# Tuning a nanobody against a (p)ppGpp synthetase/hydrolase

The target is a bifunctional (p)ppGpp synthetase/guanosine-3',5'-bis(diphosphate) 3'-pyrophosphohydrolase from Pseudomonadota, possibly just one domain of it.

Target sequence: VQWGEELNRRFDCRIRLLINNEKGILARVAAEIGESDGNITYVGMDEDDENMMTQLRFTIQVKDRVHLAHLIRNLRRVAGVNRVERERS

Starting nanobody, numbered sequentially along the chain: QVQLQESGGGVVGPGGSLRLACAFSGRTSEITQVAWFRQTPGEERDFVAAIFFSFDFTSYGDFVEGRFTITRDNAKNTVNLQMNFLKPEDTADYYCAAYESKVGSGEPDYWGQGTQVTVSS

All structures here are computed, and each mutation's effect is inferred from the predicted interface rather than measured.

## CDR2 and the target's helix

What does F55I + F57R do to the starting design? Predicted binding is reduced. The binder's Phe55 covers target Leu26, Ala27, Ala30 and Val43, while its Phe57 lies against target Ala30 and Ile40. Isoleucine keeps only Leu26 and arginine only Ala30, and a salt bridge from binder Glu44 to target Arg9 also disappears. A smaller side chain and a charged one probably cover this hydrophobic patch poorly.

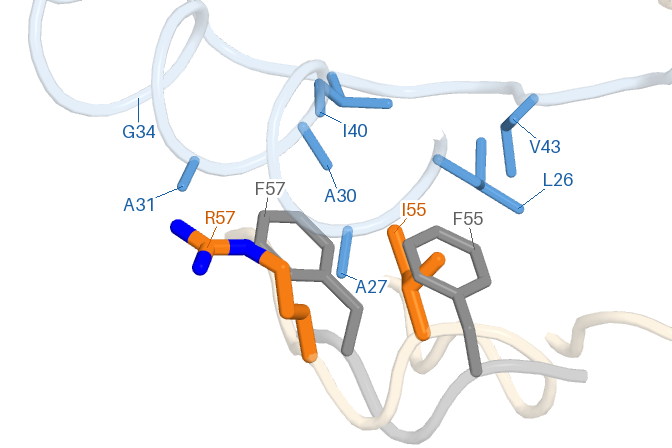
F55I + F57R near target Leu26, Ala30, Ile40 and Val43, with old side chains in gray, new ones in orange and target residues in blue. Throughout, dashed lines are the polar contacts of just the one model drawn; the text follows the consensus of the predictions, so the two can differ.

How about F57Y + E107D? This pair improves predicted binding and becomes the parent, the design that further mutations build on. Binder Tyr57 retains the ring's contacts and adds a hydrogen bond to the backbone of target Ala30. In CDR3, Asp107 preserves glutamate's salt bridge to target Arg14. The new hydrogen bond is a plausible cause, though neither mutation is tested alone.

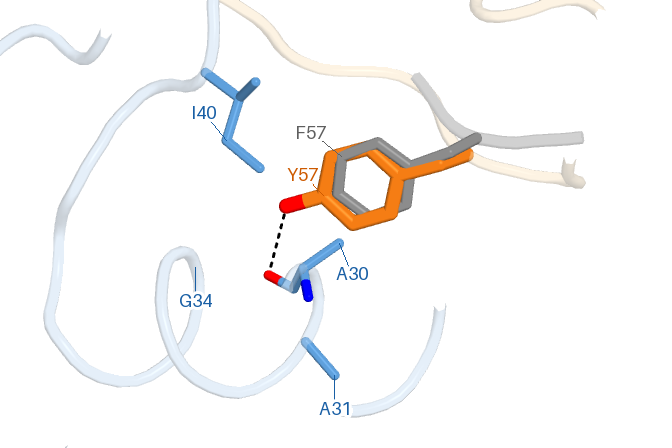
F57Y beside target Ala30, Ala31, Gly34 and Ile40.

## Around the target's 39–44 strand

What follows from F52L + Y99I? Predicted binding is sharply reduced, and the nanobody cannot be placed reliably. In the parent, Phe52 of CDR2 spans target Ile40, Tyr42 and Val43, and Tyr99 of CDR3 also leans on target Tyr42. Replacing both rings may remove too much support along this strand.

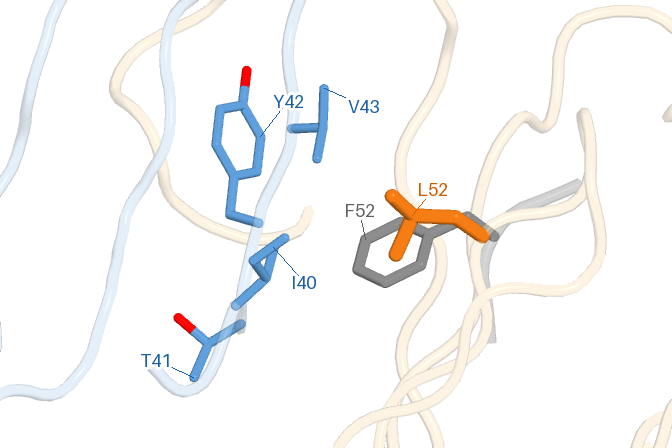
F52L beside target Ile40, Thr41, Tyr42 and Val43.

Does S54N make a difference? Predicted binding is essentially unchanged, so the parent stays. Binder Ser54, in CDR2, only grazes target Leu26, and asparagine finds no lasting partner. There seems to be little here for a small polar side chain to gain or lose.

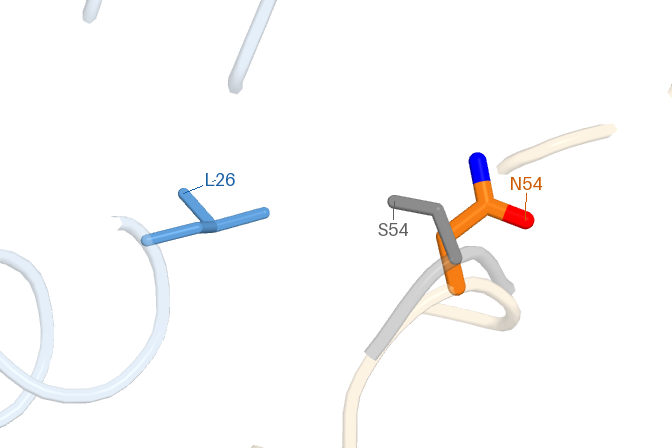
S54N near target Leu26.

And S105M, in CDR3? It too leaves predicted binding about level and is not kept. Binder residue 105 hydrogen-bonds to target Arg14 through its backbone, which methionine can do as well as serine. Elsewhere, binder Phe52 gains contact with target Thr41, while binder Gly104 loses a backbone hydrogen bond to target Arg57.

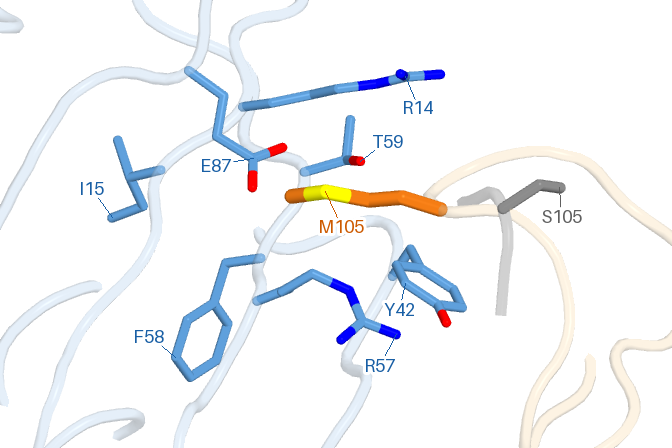
S105M near target Arg14, Tyr42, Arg57 and Thr59.

What comes of Y57E + S59N in CDR2? Predicted binding is greatly reduced, with no dependable model of the complex. The parent's Tyr57 and Ser59 both touch target Ile40, and they hydrogen-bond to the backbones of target Ala30 and Ile40, respectively. Glutamate would bring charge to a nonpolar surface, and asparagine may not reproduce serine's short-range bond.

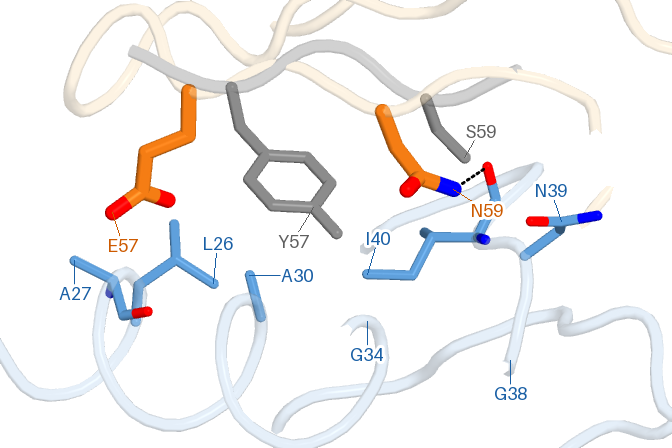
Y57E + S59N near target Ala30, Gly34, Asn39 and Ile40.

How does Q33G + A50T fare? The result is a large reduction in predicted binding, again without a trustworthy placement. Binder Gln33, in CDR1, hydrogen-bonds to the backbone of target Thr41 and Val43 and rests against Tyr42, and glycine has no side chain for that job. Binder Ala50 only brushes target Ile40 and Thr41, but threonine could add crowding there.

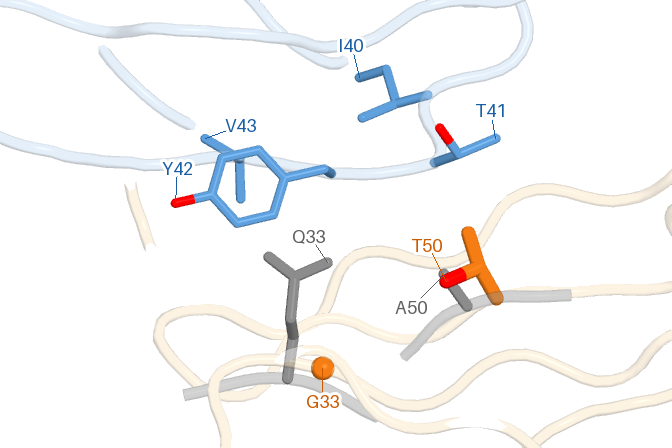
Q33G + A50T along target Ile40, Thr41, Tyr42 and Val43.

What does Y99K do on its own? It strongly reduces predicted binding. Lysine forms no stable replacement for the contact between binder Tyr99 and target Tyr42. Hydrogen bonds from binder Gln33 to target Thr41 and from binder Ser105 to target Arg14 go too. A long, charged side chain appears to suit this spot badly.

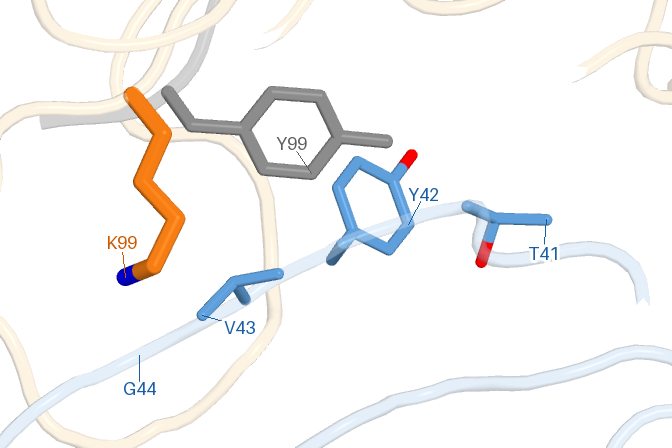
Y99K beside target Thr41, Tyr42, Val43 and Gly44.

## CDR3 and the target's sheet

What happens with G106W + P108Y? Predicted binding is improved, and this design becomes the parent. Binder Gly106 hardly meets the target, and Pro108 makes no consistent contact. Trp106 now spreads over target Arg14, Arg16, Arg57, Phe58 and Glu87, a surface whose long side chains can cradle a ring. Tyr108 sits against target Tyr42 and hydrogen-bonds to the backbone of Thr41, both contacts that binder Gln33 gives up. Either new ring, or both, could account for the gain.

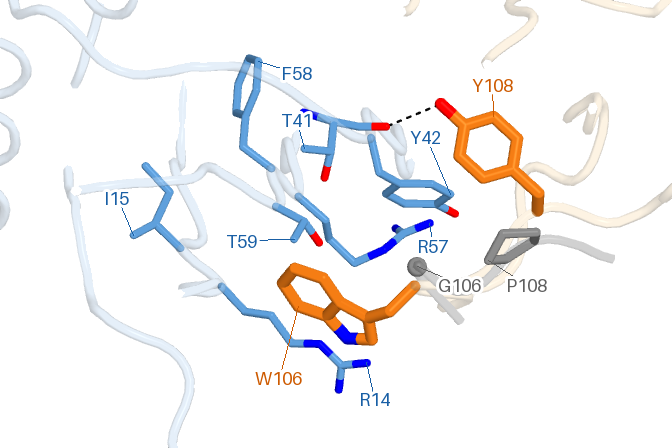
G106W + P108Y among target Arg14, Thr41, Tyr42, Arg57 and Phe58.

What about S59F + Y108D? Predicted binding is much reduced, and the nanobody shifts on the target. Binder Phe59 reaches target Leu26, Val29, Ala30, Ile40 and Phe58 but lacks serine's hydrogen bond to the Ile40 backbone. Binder Asp108 still touches target Tyr42 but loses the bond to Thr41. The added hydrophobic contacts do not compensate, perhaps because the bulky ring only fits by displacing the binder.

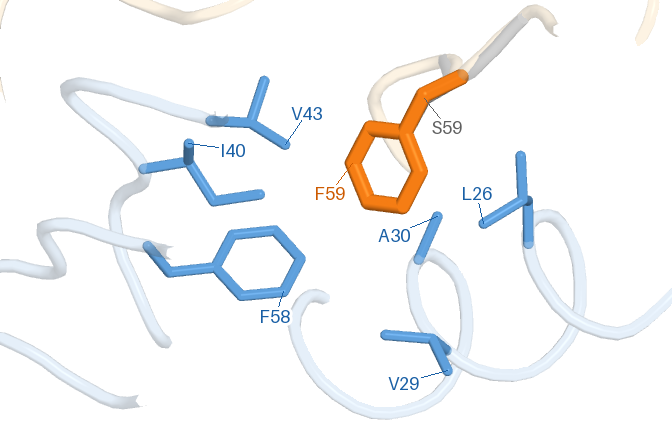
S59F near target Leu26, Val29, Ala30, Ile40 and Phe58, with the old binder laid onto the new pose.

## Along the strand and helix

How does S54R play out? Predicted binding is reduced. Where binder Ser54 skims target Leu26, arginine extends to target Met45, and binder Gln33 gains contact with target Val43. These contacts do not explain the decline, although placing a charge near nonpolar residues may carry a cost.

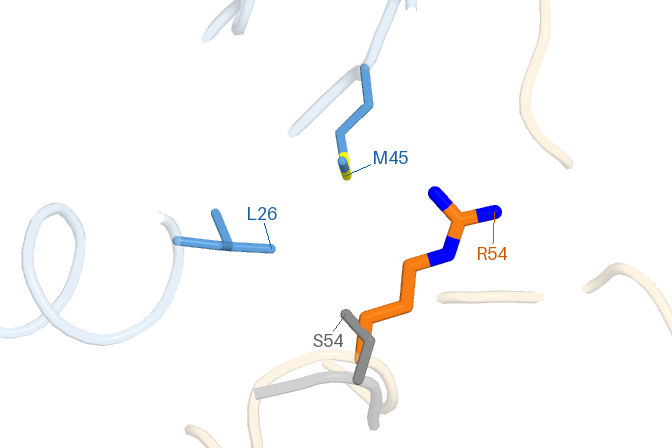
S54R near target Leu26 and Met45.

What is the effect of Q33L? This single mutation greatly reduces predicted binding. Binder Gln33 hydrogen-bonds to the backbone of target Val43, which leucine cannot do and now only just reaches. Binder Phe52 and Phe55 also lose target Tyr42 and Val43, respectively, and a new hydrogen bond from binder Tyr99 to target Arg57 does not make up for it. The glutamine amide likely helps align the binder with the strand.

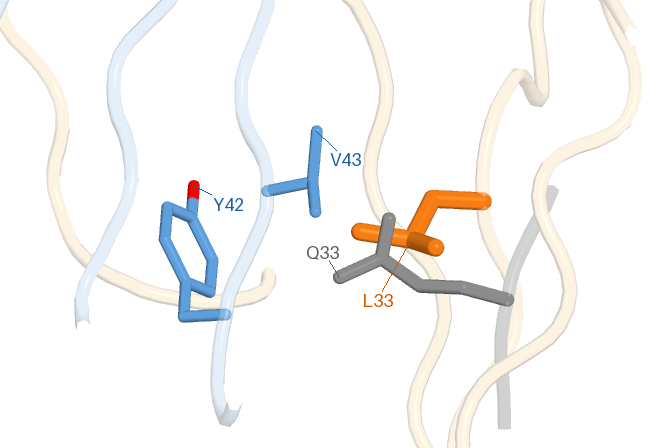
Q33L beside target Tyr42 and Val43.

Where does Y99A lead? It improves predicted binding and gives a new parent. Binder Tyr99 touches target Tyr42 and Gly44, and alanine keeps only Tyr42. However, binder Gln33 regains target Tyr42, binder Phe52 reaches target Thr41, and binder Ser101 hydrogen-bonds to the target's Val43 backbone. With binder Tyr108 already against target Tyr42, a small side chain may let its neighbors settle closer. The lysine and isoleucine trials came before Tyr108 was present.

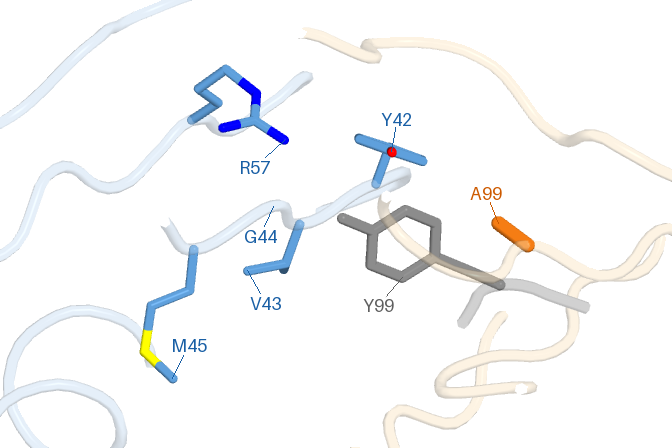
Y99A near target Tyr42, Val43, Gly44 and Arg57.

What does F52L + Y57L bring? Predicted binding is reduced. Binder Phe52 spans target Ile40 through Val43, whereas leucine touches only Val43. Binder Leu57 stays on target Ala30 but loses Ile40 and the backbone hydrogen bond, and binder Phe55 slips off target Val43. Hydrophobicity alone seems insufficient without the reach of the rings.

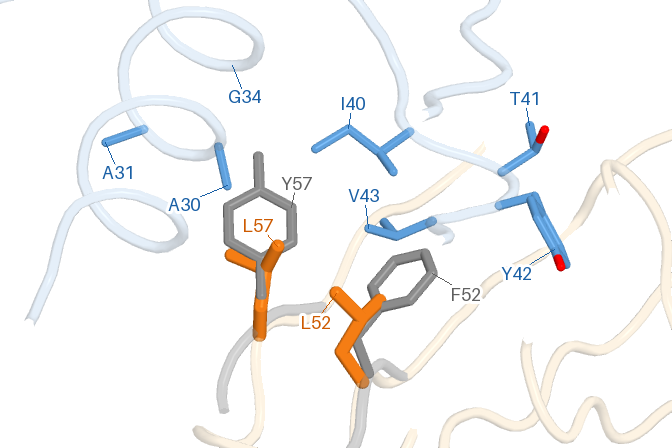
F52L + Y57L beside target Ala30, Ile40, Thr41, Tyr42 and Val43.

And F55Y + G104K? This pair also reduces predicted binding. Binder Tyr55 keeps target Leu26 and Ala30 but exchanges Val43 for Ala27. Binder Lys104, like the glycine before it, has only marginal contact with target Asp46 and Arg57, and forms no salt bridge. An unpaired hydroxyl on the hydrophobic patch could be responsible, as could the lysine.

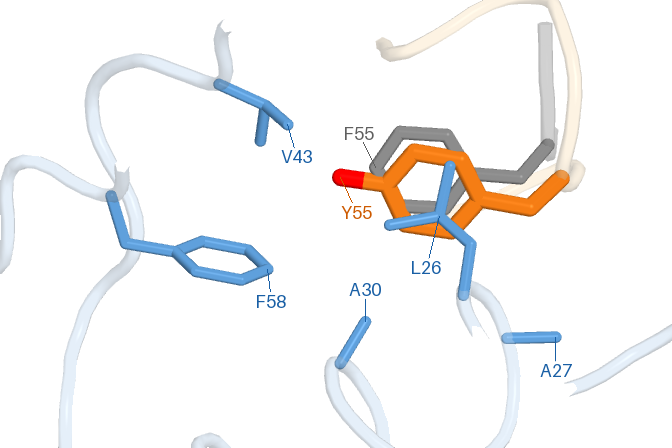
F55Y near target Leu26, Ala27, Ala30 and Val43.

## The CDR3 loop and the interface rim

What changes with T32D + W106P? Predicted binding is about the same, and the parent stands. Binder residue 32, in CDR1, has no persistent target contact either way. Pro106 gives up tryptophan's broad coverage but makes a backbone hydrogen bond to target Arg14. Binder Ser101 and Lys102 trade their bonds to target Val43 and Arg57 for contacts with Met45. The loop can apparently rearrange to do without tryptophan.

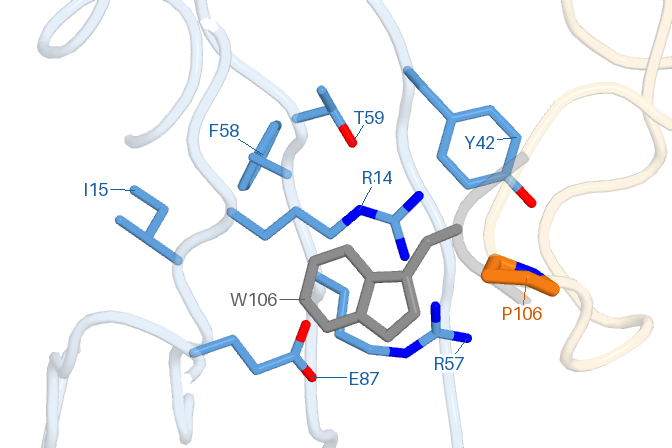
W106P near target Arg14, Ile15, Arg57, Phe58 and Glu87.

Does W106Y + D107N shift the balance? Predicted binding is effectively unchanged, and the pair is not adopted. Binder Tyr106 covers much of the same surface as tryptophan and adds a hydrogen bond to target Glu87. Neutral Asn107 loses the salt bridge to target Arg14, and hydrogen bonds from binder Ser101 and Ser105 lapse. Gains and losses may cancel, or these contacts may matter little.

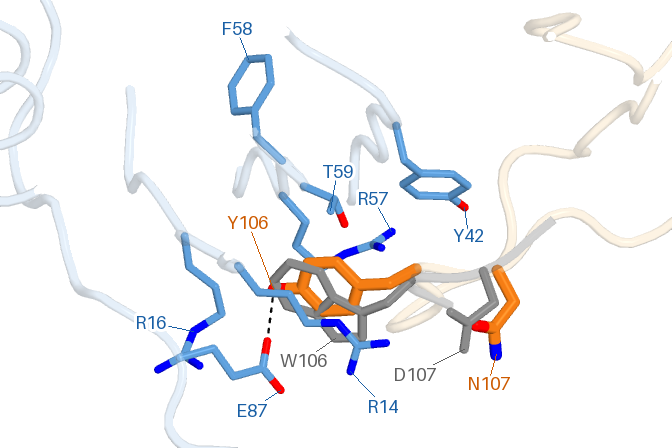
W106Y + D107N near target Arg14, Tyr42, Arg57, Phe58 and Glu87.

How does S54T compare? Predicted binding holds steady, so serine stays. At binder position 54, threonine makes the same glancing contact with target Leu26. Together with asparagine and arginine, it suggests a position that tolerates small neutral side chains.

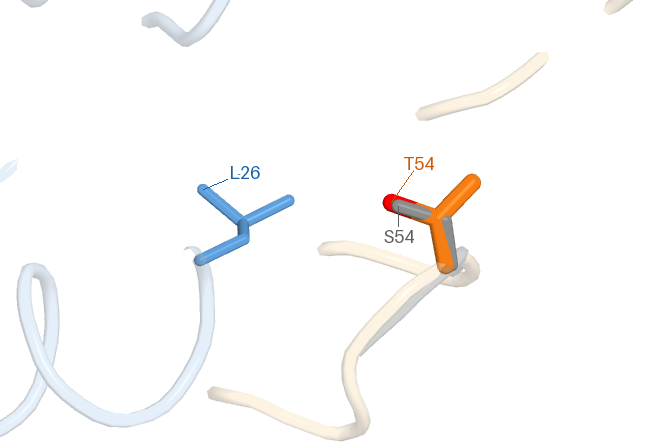
S54T near target Leu26.

What results from S101P + G104E? There is no clear change in predicted binding, and the parent is retained. Binder Pro101 loses serine's hydrogen bond to the target's Val43 backbone. Binder Glu104 forms a salt bridge with target Arg16 but also sits near the negatively charged target Asp46, which may offset the benefit.

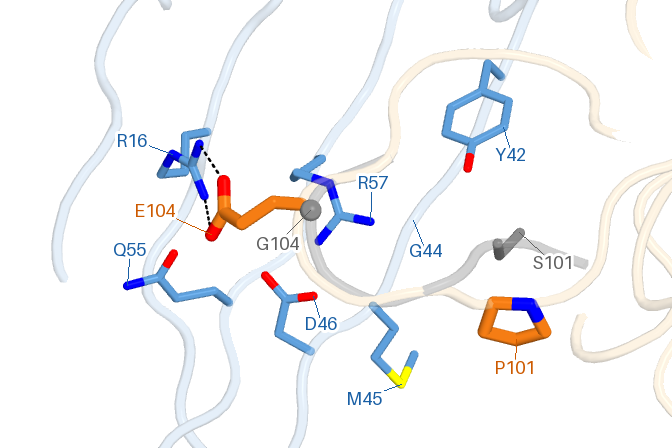
S101P + G104E near target Arg16, Tyr42, Asp46 and Arg57.

## The resulting design

The best design carries F57Y + Y99A + G106W + E107D + P108Y. Its predicted binding is greatly improved over the starting nanobody's, and its interface is modelled with confidence.

Final sequence: QVQLQESGGGVVGPGGSLRLACAFSGRTSEITQVAWFRQTPGEERDFVAAIFFSFDYTSYGDFVEGRFTITRDNAKNTVNLQMNFLKPEDTADYYCAAAESKVGSWDYDYWGQGTQVTVSS

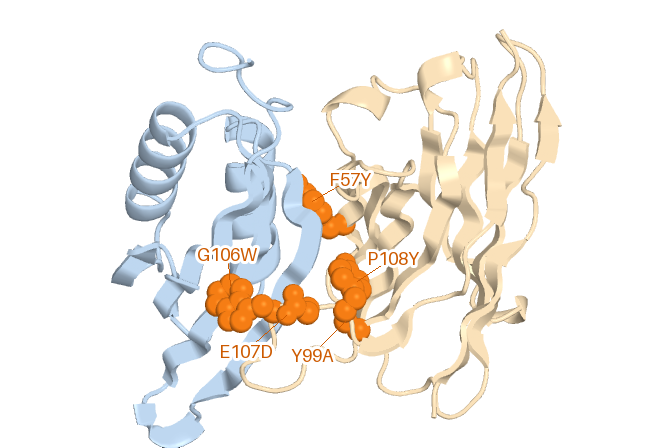
The whole final complex, with the target in pale blue, the binder in pale orange and side chains that differ from the start as orange spheres.

## What this target wants

The predictions favor a binder that hydrogen-bonds to the backbone of the target's 39–44 strand while surrounding it with aromatic rings. Binder Gln33, Ser59 and Tyr108 bond to target Val43, Ile40 and Thr41, respectively, with Gln33 the best supported by a single mutation. In the binder's framework, Phe47 rests on target Thr41 and Gln61, while Tyr60 and Asp62 bond to target Asn39.

Over the hydrophobic patch of target Leu26, Ala30, Ile40 and Val43, the models prefer binder Phe52, Phe55 and Tyr57, although these positions were only changed in pairs of mutations. With Tyr108 in place, alanine is favored over tyrosine at binder position 99. The rest of CDR3 looks more forgiving: Trp106 and Asp107 engage the area around target Arg14, but variants lacking them have similar predicted binding.

The predictions argue against losing the binder's amide at 33, or putting arginine at 54 or lysine at 99. On the weaker evidence of paired mutations, they also discourage aliphatic replacements for the CDR2 rings, charge at 57 or 108, and bulk at 59.